# Antibody Fv variants against a DUF1320 domain-containing protein

The target, from an Ignavibacteria bacterium: MYSSREDFDKVINNDDLAALTGEQGDESLFAAIESADSIIDGYLSSVCTVLPLVNVPPVIRQLSIDIGLYNLHTRVQFKDIPEWVSKKYDNAIKMLRSISKGELILPGIIPEERLSKIIIGSDEKRTFK

The starting Fv (heavy residues prefixed H:, light L:, target unprefixed, each chain numbered sequentially): VH: EVQLQQSGAELVRPGASVKLSCTASGFTITNHLIHWVKQRPEQGLEWIGRIMHKYGVIEYDPSFQGKATITADTSSNTAYLELSSLTSEDTAVYYCTRRKKNTGDAMGYWGQGTSVTVSS VL: DIQMTQSPASLSASVGETVTITCRASGNIGNHLAWYQQKQGKSPQLLVYNAKNLADGVPSRFSGSGSGTQYSLKINSLQPEDFGSYYCQHFYWSGGYTFGGGTKLEVK

Here is the predicted structure of the unmutated complex.
């Protein structure tokens, strides 16, 4: 999993998190995170050779939190999703689309092929290792 | 019905390791958070950690980091607690627990406990 | 970490009496608290979840109350089977899973 219960404790108070997880407790939180990470992996599959990620970049952890929080809110039948939650979700999906298209490059997720092209493109004399 | 059946009593020497088992009936153990709890003689309850194998969740109380290793096995429907470098402070009854439906994170199902005695 | 202070540590009472056990958290736990009963030689059994809700099969003479940092378990009209040990527990991840020190309820 790309994020943890501790990560959620930092962004939402415990009363609200308890209300969102409801009678299912932390099992529902972990299900929401797993669903978020599955979405993330779907977008990363075009630019990453190893999934799920072993070393999670901080930006990917934040995307897992933002999407996971949205997923928790969609489980609650009686409430509109807060605008700030929906906005974070929308921005997370936009960022993932940019990553999947190669328009945004994350350190530690760069494919070996792309890194090789960057090195080659900086000099007419080819130096391979 | 939901049951948690724990392995039998253990008598072990200081410095050794022991691996306790908790086998589920009536549910798939790897689909649930399984907690481990320690109770020393004449003392209260201490939370050790939890596992939800389906999602790769394994978490420990800081005081048990390095002492306890929690694993699970889908094919045997069993969770395990391994205790390393045993001392007299590890002499206790160890419980595995699980939540009941619609009770939040409260521990509604308890195994019968496994007594571990560390004797010199 | 959230610390749980349970009181009293022991309590003597007669059948038919009403008793109250308290649990104080060092920070707000949002009603994320349970109560357990443990009879000698047995596993703990869930009595109350989310501070106020009785678990299935628990007699109505048991009740949980409180909010924020202060919580109580009340047992009306004690029965012989109610003697044993009682524990509160909080489920707040940032403070871990913390049990109270326990209350031993003995027959007077």

All structures and effects described here are model predictions, and none has been checked by experiment.

## H:leucine 33 to lysine, L:tryptophan 93 to serine

This variant is a much poorer predicted binder than the template, the best design so far, and has no reliable pose. In the template, H:Leu33 of CDR-H1 packs against the helical Asp26, Glu27 and Phe30, and L:Trp93 of CDR-L3 against Arg5 and Asp9. Lysine may fit poorly beside Phe30 despite the neighbouring acids, while serine gives up a broad packing surface.

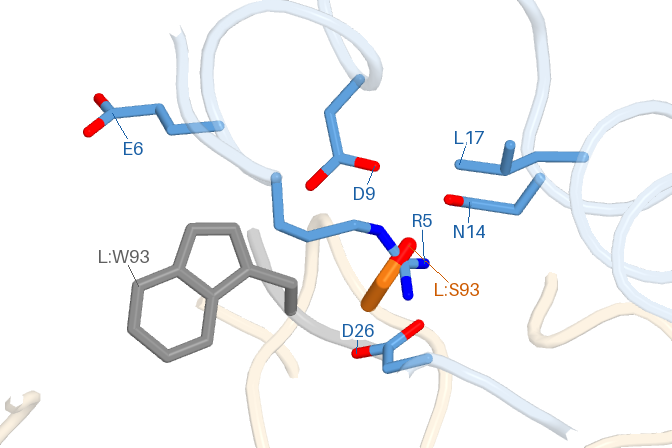
L:Trp93 to serine near Arg5 and Asp9, with the old side chain gray, the new one orange and target residues blue. These views use one predicted model apiece and draw its polar contacts as dashes; the text goes by what most predictions agree on, which may be fewer bonds.

## H:asparagine 31 to tyrosine, H:leucine 33 to histidine

The pair scores far below the template, leaving the complex unresolved. H:Asn31 only grazes Glu27, so the more obvious suspect is the polar ring replacing H:Leu33 against Phe30, although the bulky tyrosine could also interfere.

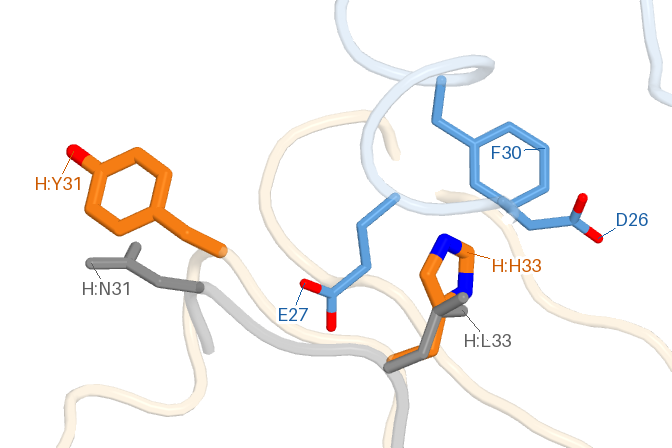
H:Asn31 to tyrosine and H:Leu33 to histidine, with Asp26, Glu27 and Phe30.

## H:valine 57 to isoleucine, H:threonine 103 to glutamine

Predicted binding is essentially unchanged, and the template stays. In CDR-H2, H:Ile57 covers Met1 and Phe30 as valine does. In CDR-H3, H:Gln103 keeps threonine's backbone-to-backbone hydrogen bond with Glu23, a link that needs no particular side-chain group. L:Trp93 loses its packing on Asp9 without evident cost.

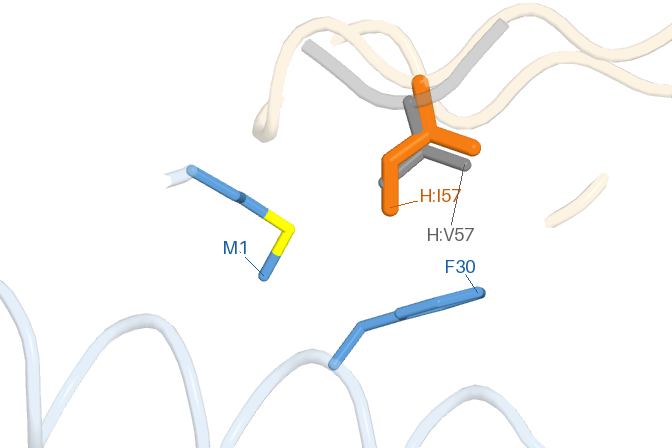
H:Val57 to isoleucine beside Met1 and Phe30.

## H:aspartate 105 to glutamine, L:tyrosine 92 to phenylalanine

These swaps are predicted to impair binding severely, and no dependable pose emerges. H:Asp105 sits near the like-charged Asp26, so neutralising it looks attractive. However, it also packs on Gly25 and Asp26 and hydrogen-bonds to the Asp26 backbone, an arrangement that longer glutamine may disturb. L:Tyr92 only brushes Arg5 and Asn14, but its lost hydroxyl could matter too.

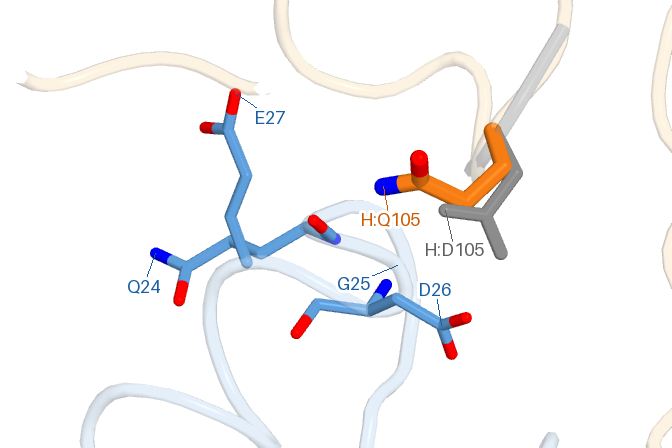
H:Asp105 to glutamine beside Gln24, Gly25, Asp26 and Glu27.

## H:methionine 52 to phenylalanine, L:tryptophan 93 to methionine

The variant scores about level with the template and is not adopted. H:Phe52 retains methionine's packing on Glu27 and Phe30, suggesting that either hydrophobic side chain serves. L:Met93 largely loses tryptophan's contact with Arg5 and Asp9, so that packing seems dispensable unless the phenylalanine compensates.

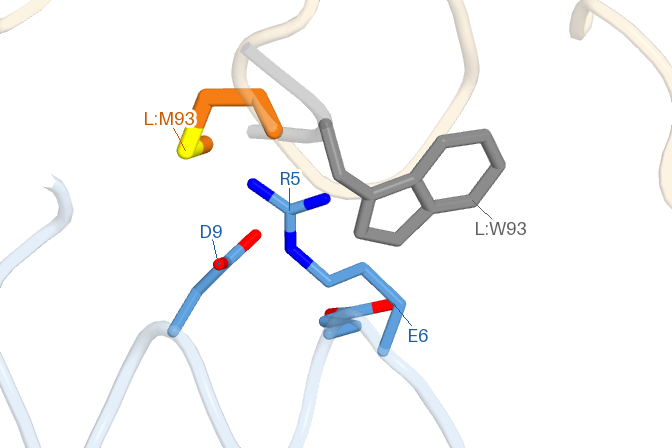
L:Trp93 to methionine near Arg5, Glu6 and Asp9.

## H:valine 57 to glycine, L:serine 94 to aspartate

This combination underperforms heavily in silico, with no credible docking. Glycine removes the side chain with which H:Val57 covers Met1 and Phe30. L:Ser94 hydrogen-bonds through its backbone to Asp9, and an aspartate there would bring two negative charges together. Either could account for the loss.

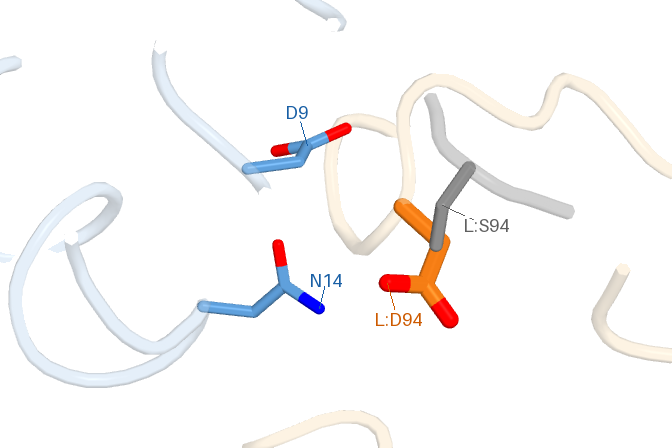
L:Ser94 to aspartate near Asp9 and Asn14.

## L:phenylalanine 91 to tyrosine, L:tyrosine 92 to arginine

The result is a far poorer predicted binder whose placement is uncertain. L:Phe91 has no stable target contact and L:Tyr92 only skims Arg5 and Asn14, so the contacts explain little. Repulsion from Arg5 or a reshaped CDR-L3 is possible.

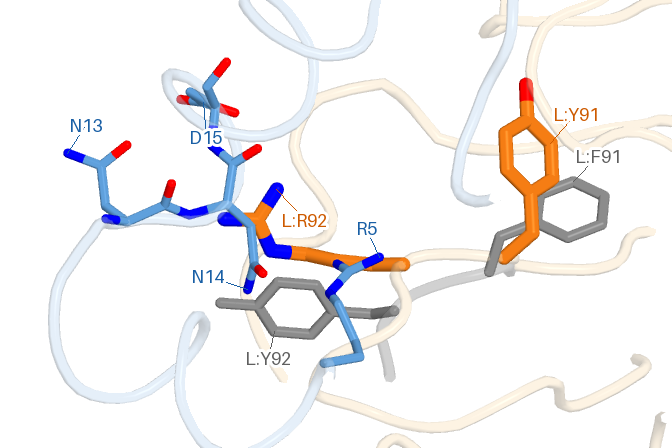
L:Phe91 to tyrosine and L:Tyr92 to arginine, with Arg5, Asn13, Asn14 and Asp15.

## H:leucine 33 to aspartate, L:tyrosine 97 to leucine

The variant scores well below the template and does not settle on the target. Aspartate would replace the packing of H:Leu33 with a negative charge facing Asp26 and Glu27, a likely mismatch. L:Tyr97 has only marginal contact with Asp26, though its swap may contribute.

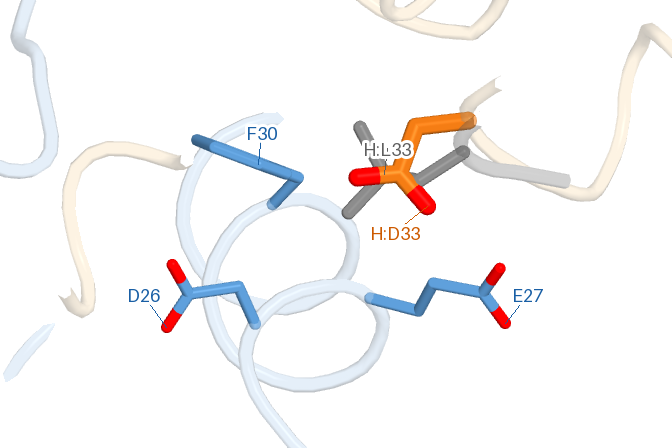
H:Leu33 to aspartate beside Asp26, Glu27 and Phe30.

## H:leucine 33 to isoleucine, H:tyrosine 55 to lysine

Together these are predicted to impair binding sharply, and the pose becomes unreliable. H:Tyr55 of CDR-H2 lies across Met1, Phe30, Ala31 and Glu34. Lysine could pair with Glu34 but lacks a ring to cover the nonpolar residues. Isoleucine preserves the hydrophobicity of H:Leu33, yet its earlier branching may alter the fit.

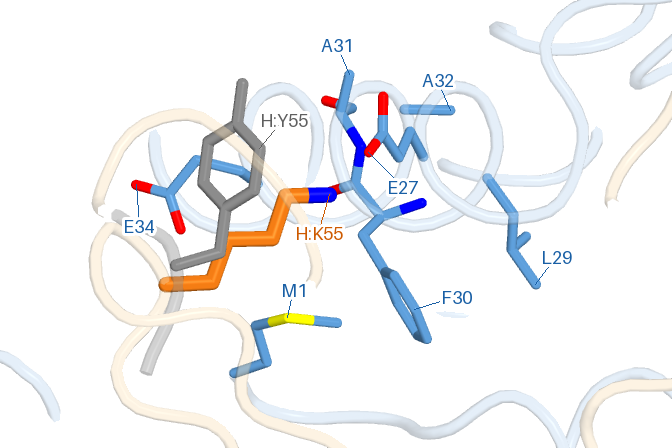
H:Tyr55 to lysine near Met1, Phe30, Ala31 and Glu34.

## H:tyrosine 55 to glutamine, H:valine 57 to tryptophan

This variant falls far short of the template in silico and yields no trustworthy complex. Both original residues pack on Met1 and Phe30. Glutamine removes the aromatic surface, while tryptophan may overfill a site that accepts valine or isoleucine.

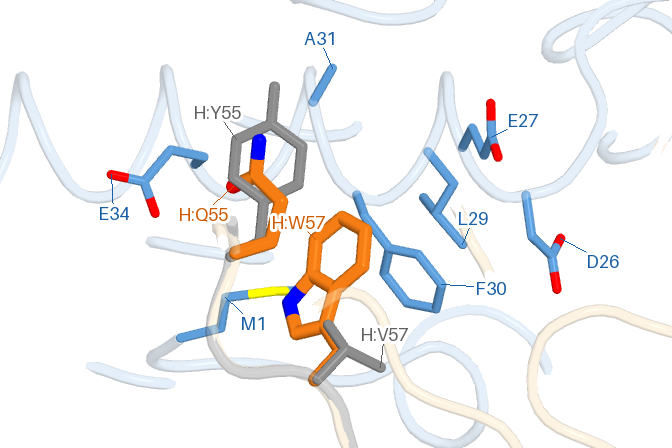
H:Tyr55 to glutamine and H:Val57 to tryptophan around Met1, Phe30, Ala31 and Glu34.

## H:leucine 33 to tyrosine, H:arginine 50 to lysine

Predicted binding is much poorer, with no well-defined pose. H:Arg50 of CDR-H2 forms a salt bridge with Asp26 and packs on Phe30. Lysine keeps the charge but lacks arginine's reach and flat guanidinium group, and tyrosine may crowd the space H:Leu33 fills against the same residues.

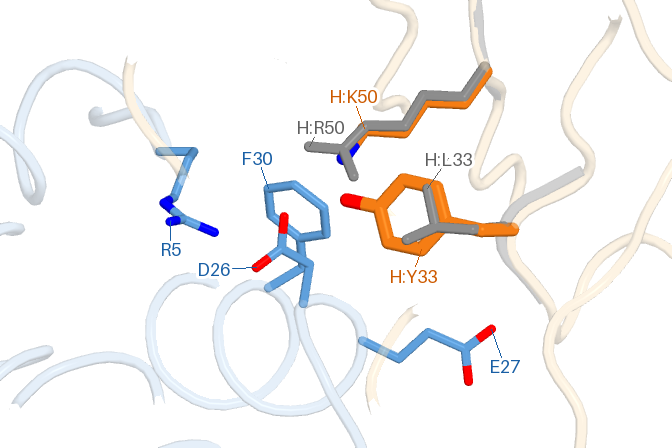
H:Leu33 to tyrosine and H:Arg50 to lysine, with Asp26, Glu27 and Phe30.

## H:glutamate 59 to aspartate, H:threonine 103 to proline

The pair scores far below the template and cannot be placed with confidence. H:Glu59 makes only glancing contact with Phe30. H:Thr103 bonds to Glu23 through its backbone, which proline would constrain and deprive of an amide hydrogen. That would explain why glutamine is tolerated here, though the shortened H:Asp59 may share the blame.

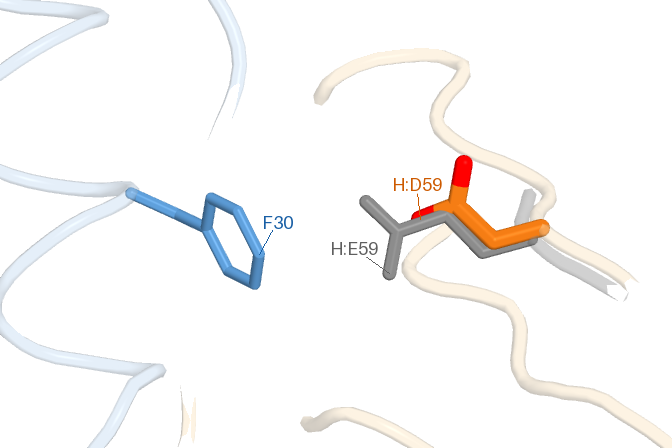
H:Glu59 to aspartate near Phe30.

## H:lysine 100 to glycine, H:asparagine 102 to glycine

This variant is a much better predicted binder and becomes the template. The contacts do not explain the gain. Neither H:Lys100 nor H:Gly100 holds a steady target contact, H:Gly102 gives up most of asparagine's packing on Glu23, and H:Arg99 loses its hydrogen bond to the Glu23 backbone. The glycines may let CDR-H3 sit against the target loop with less strain, but their separate effects are unknown.

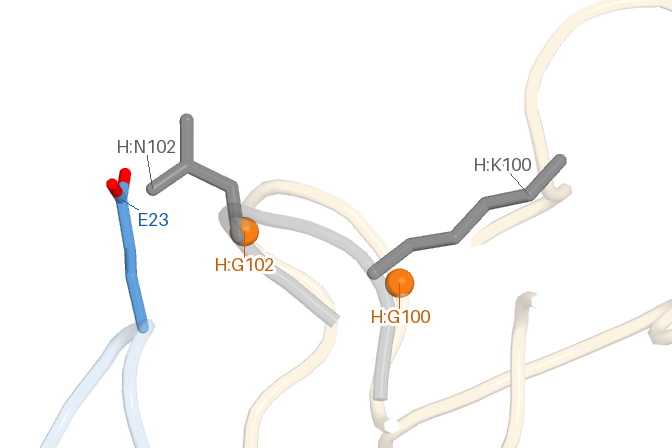
H:Lys100 and H:Asn102, each to glycine, with Glu23.

## H:arginine 99 to asparagine, L:serine 94 to alanine

Against the new template, the variant underperforms greatly in silico and loses a dependable pose. H:Arg99 packs on Gln24 and Glu27 and forms a salt bridge with Glu27, which short, neutral asparagine cannot reproduce. L:Ser94 now only grazes Asp9, making the arginine swap the likelier cause.

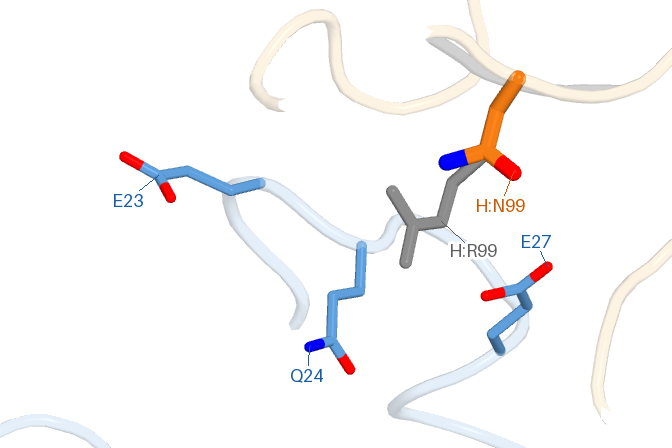
H:Arg99 to asparagine near Glu23, Gln24 and Glu27.

## L:isoleucine 29 to asparagine, L:glycine 95 to lysine

These swaps are predicted to improve binding, and both join the glycines in the template. In CDR-L1, L:Ile29 hardly reaches Asn14, whereas L:Asn29 packs against it and hydrogen-bonds through both side chain and backbone. The L:Phe91 backbone also gains a hydrogen bond to Asn14. Pairing amide with amide plausibly helps. L:Lys95, like the glycine before it, has no lasting target contact, though its charge could suit this acidic target.

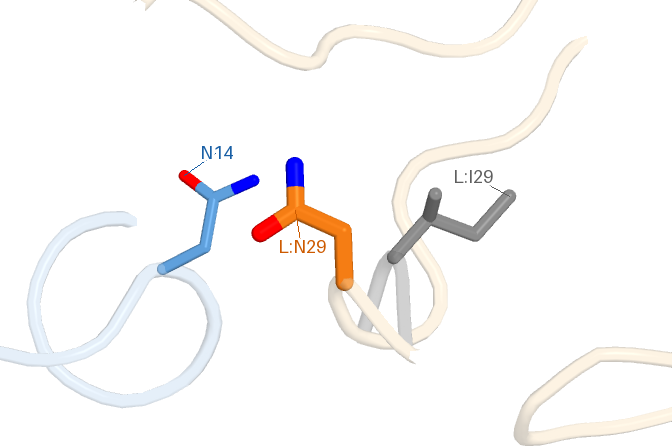
L:Ile29 to asparagine beside Asn14.

## H:tyrosine 55 to histidine, H:arginine 99 to histidine

The variant scores far below the template and is dropped. H:His55 keeps Phe30 and Glu34 but loses Met1 and Ala31. H:His99 loses the Glu27 salt bridge and only brushes Gln24. L:His32 and L:Tyr92 gain contacts with Asn14 and L:Ser94 bonds to Asp9, while L:Asn31 loses its backbone bond to Asp15. The light-chain gains apparently cannot offset the losses.

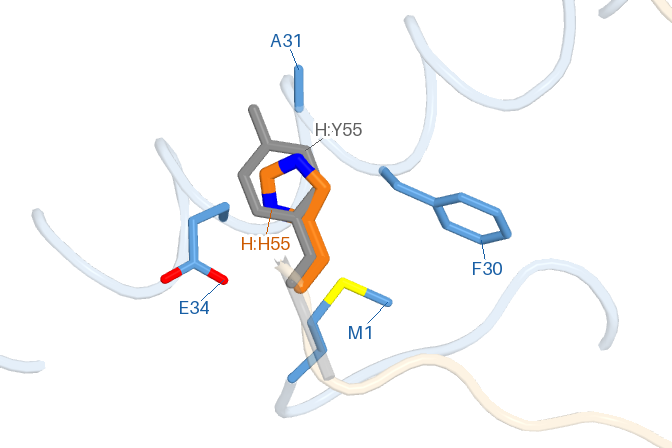
H:Tyr55 to histidine near Met1, Phe30, Ala31 and Glu34.

## The final design and what the target favors

The best design carries H:Gly100, H:Gly102, L:Asn29 and L:Lys95: VH: EVQLQQSGAELVRPGASVKLSCTASGFTITNHLIHWVKQRPEQGLEWIGRIMHKYGVIEYDPSFQGKATITADTSSNTAYLELSSLTSEDTAVYYCTRRGKGTGDAMGYWGQGTSVTVSS VL: DIQMTQSPASLSASVGETVTITCRASGNNGNHLAWYQQKQGKSPQLLVYNAKNLADGVPSRFSGSGSGTQYSLKINSLQPEDFGSYYCQHFYWSKGYTFGGGTKLEVK

It is a much better predicted binder than the starting Fv, with an interface modelled at moderate confidence.

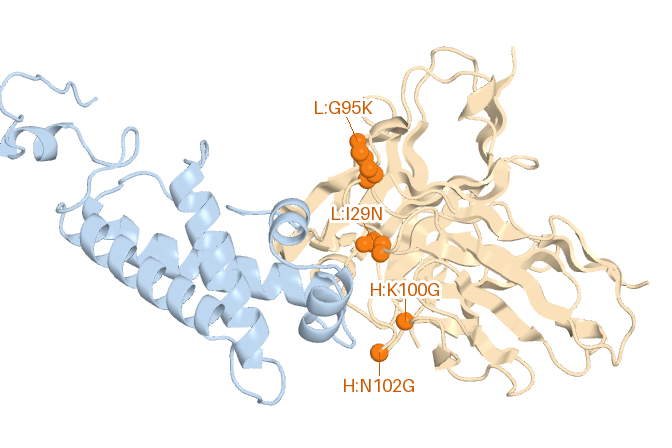
The final complex, target pale blue and binder pale orange, with side chains that differ from the start as orange spheres.

Because every variant combines swaps, preferences at individual positions are inferences. The predictions favor nonpolar packing around Phe30: leucine at H:33, methionine or phenylalanine at H:52, tyrosine at H:55, and valine or isoleucine at H:57. The adjacent acids appear best served by arginines, H:Arg50 for Asp26 and H:Arg99 for Glu27, with H:His32 also hydrogen-bonding to Glu27.

In CDR-H3, the predictions favor glycines at H:100 and H:102, while retaining the H:Gly104 backbone bond to Glu23 and H:Asp105 despite its like-charged neighbour. On the light chain they favor hydrogen-bonding partners for Asn14 and Asp15, supplied by L:Asn29 and the backbones of L:Phe91 and L:Asn31. L:Trp93 appears more negotiable.

The predictions argue against replacing H:Leu33, H:Tyr55 or either arginine, since every variant that does so scores far lower. They also caution against glycine or tryptophan at H:57, proline at H:103, the paired swaps at L:91 and L:92, and new acids facing Asp9, Asp26 or Glu27.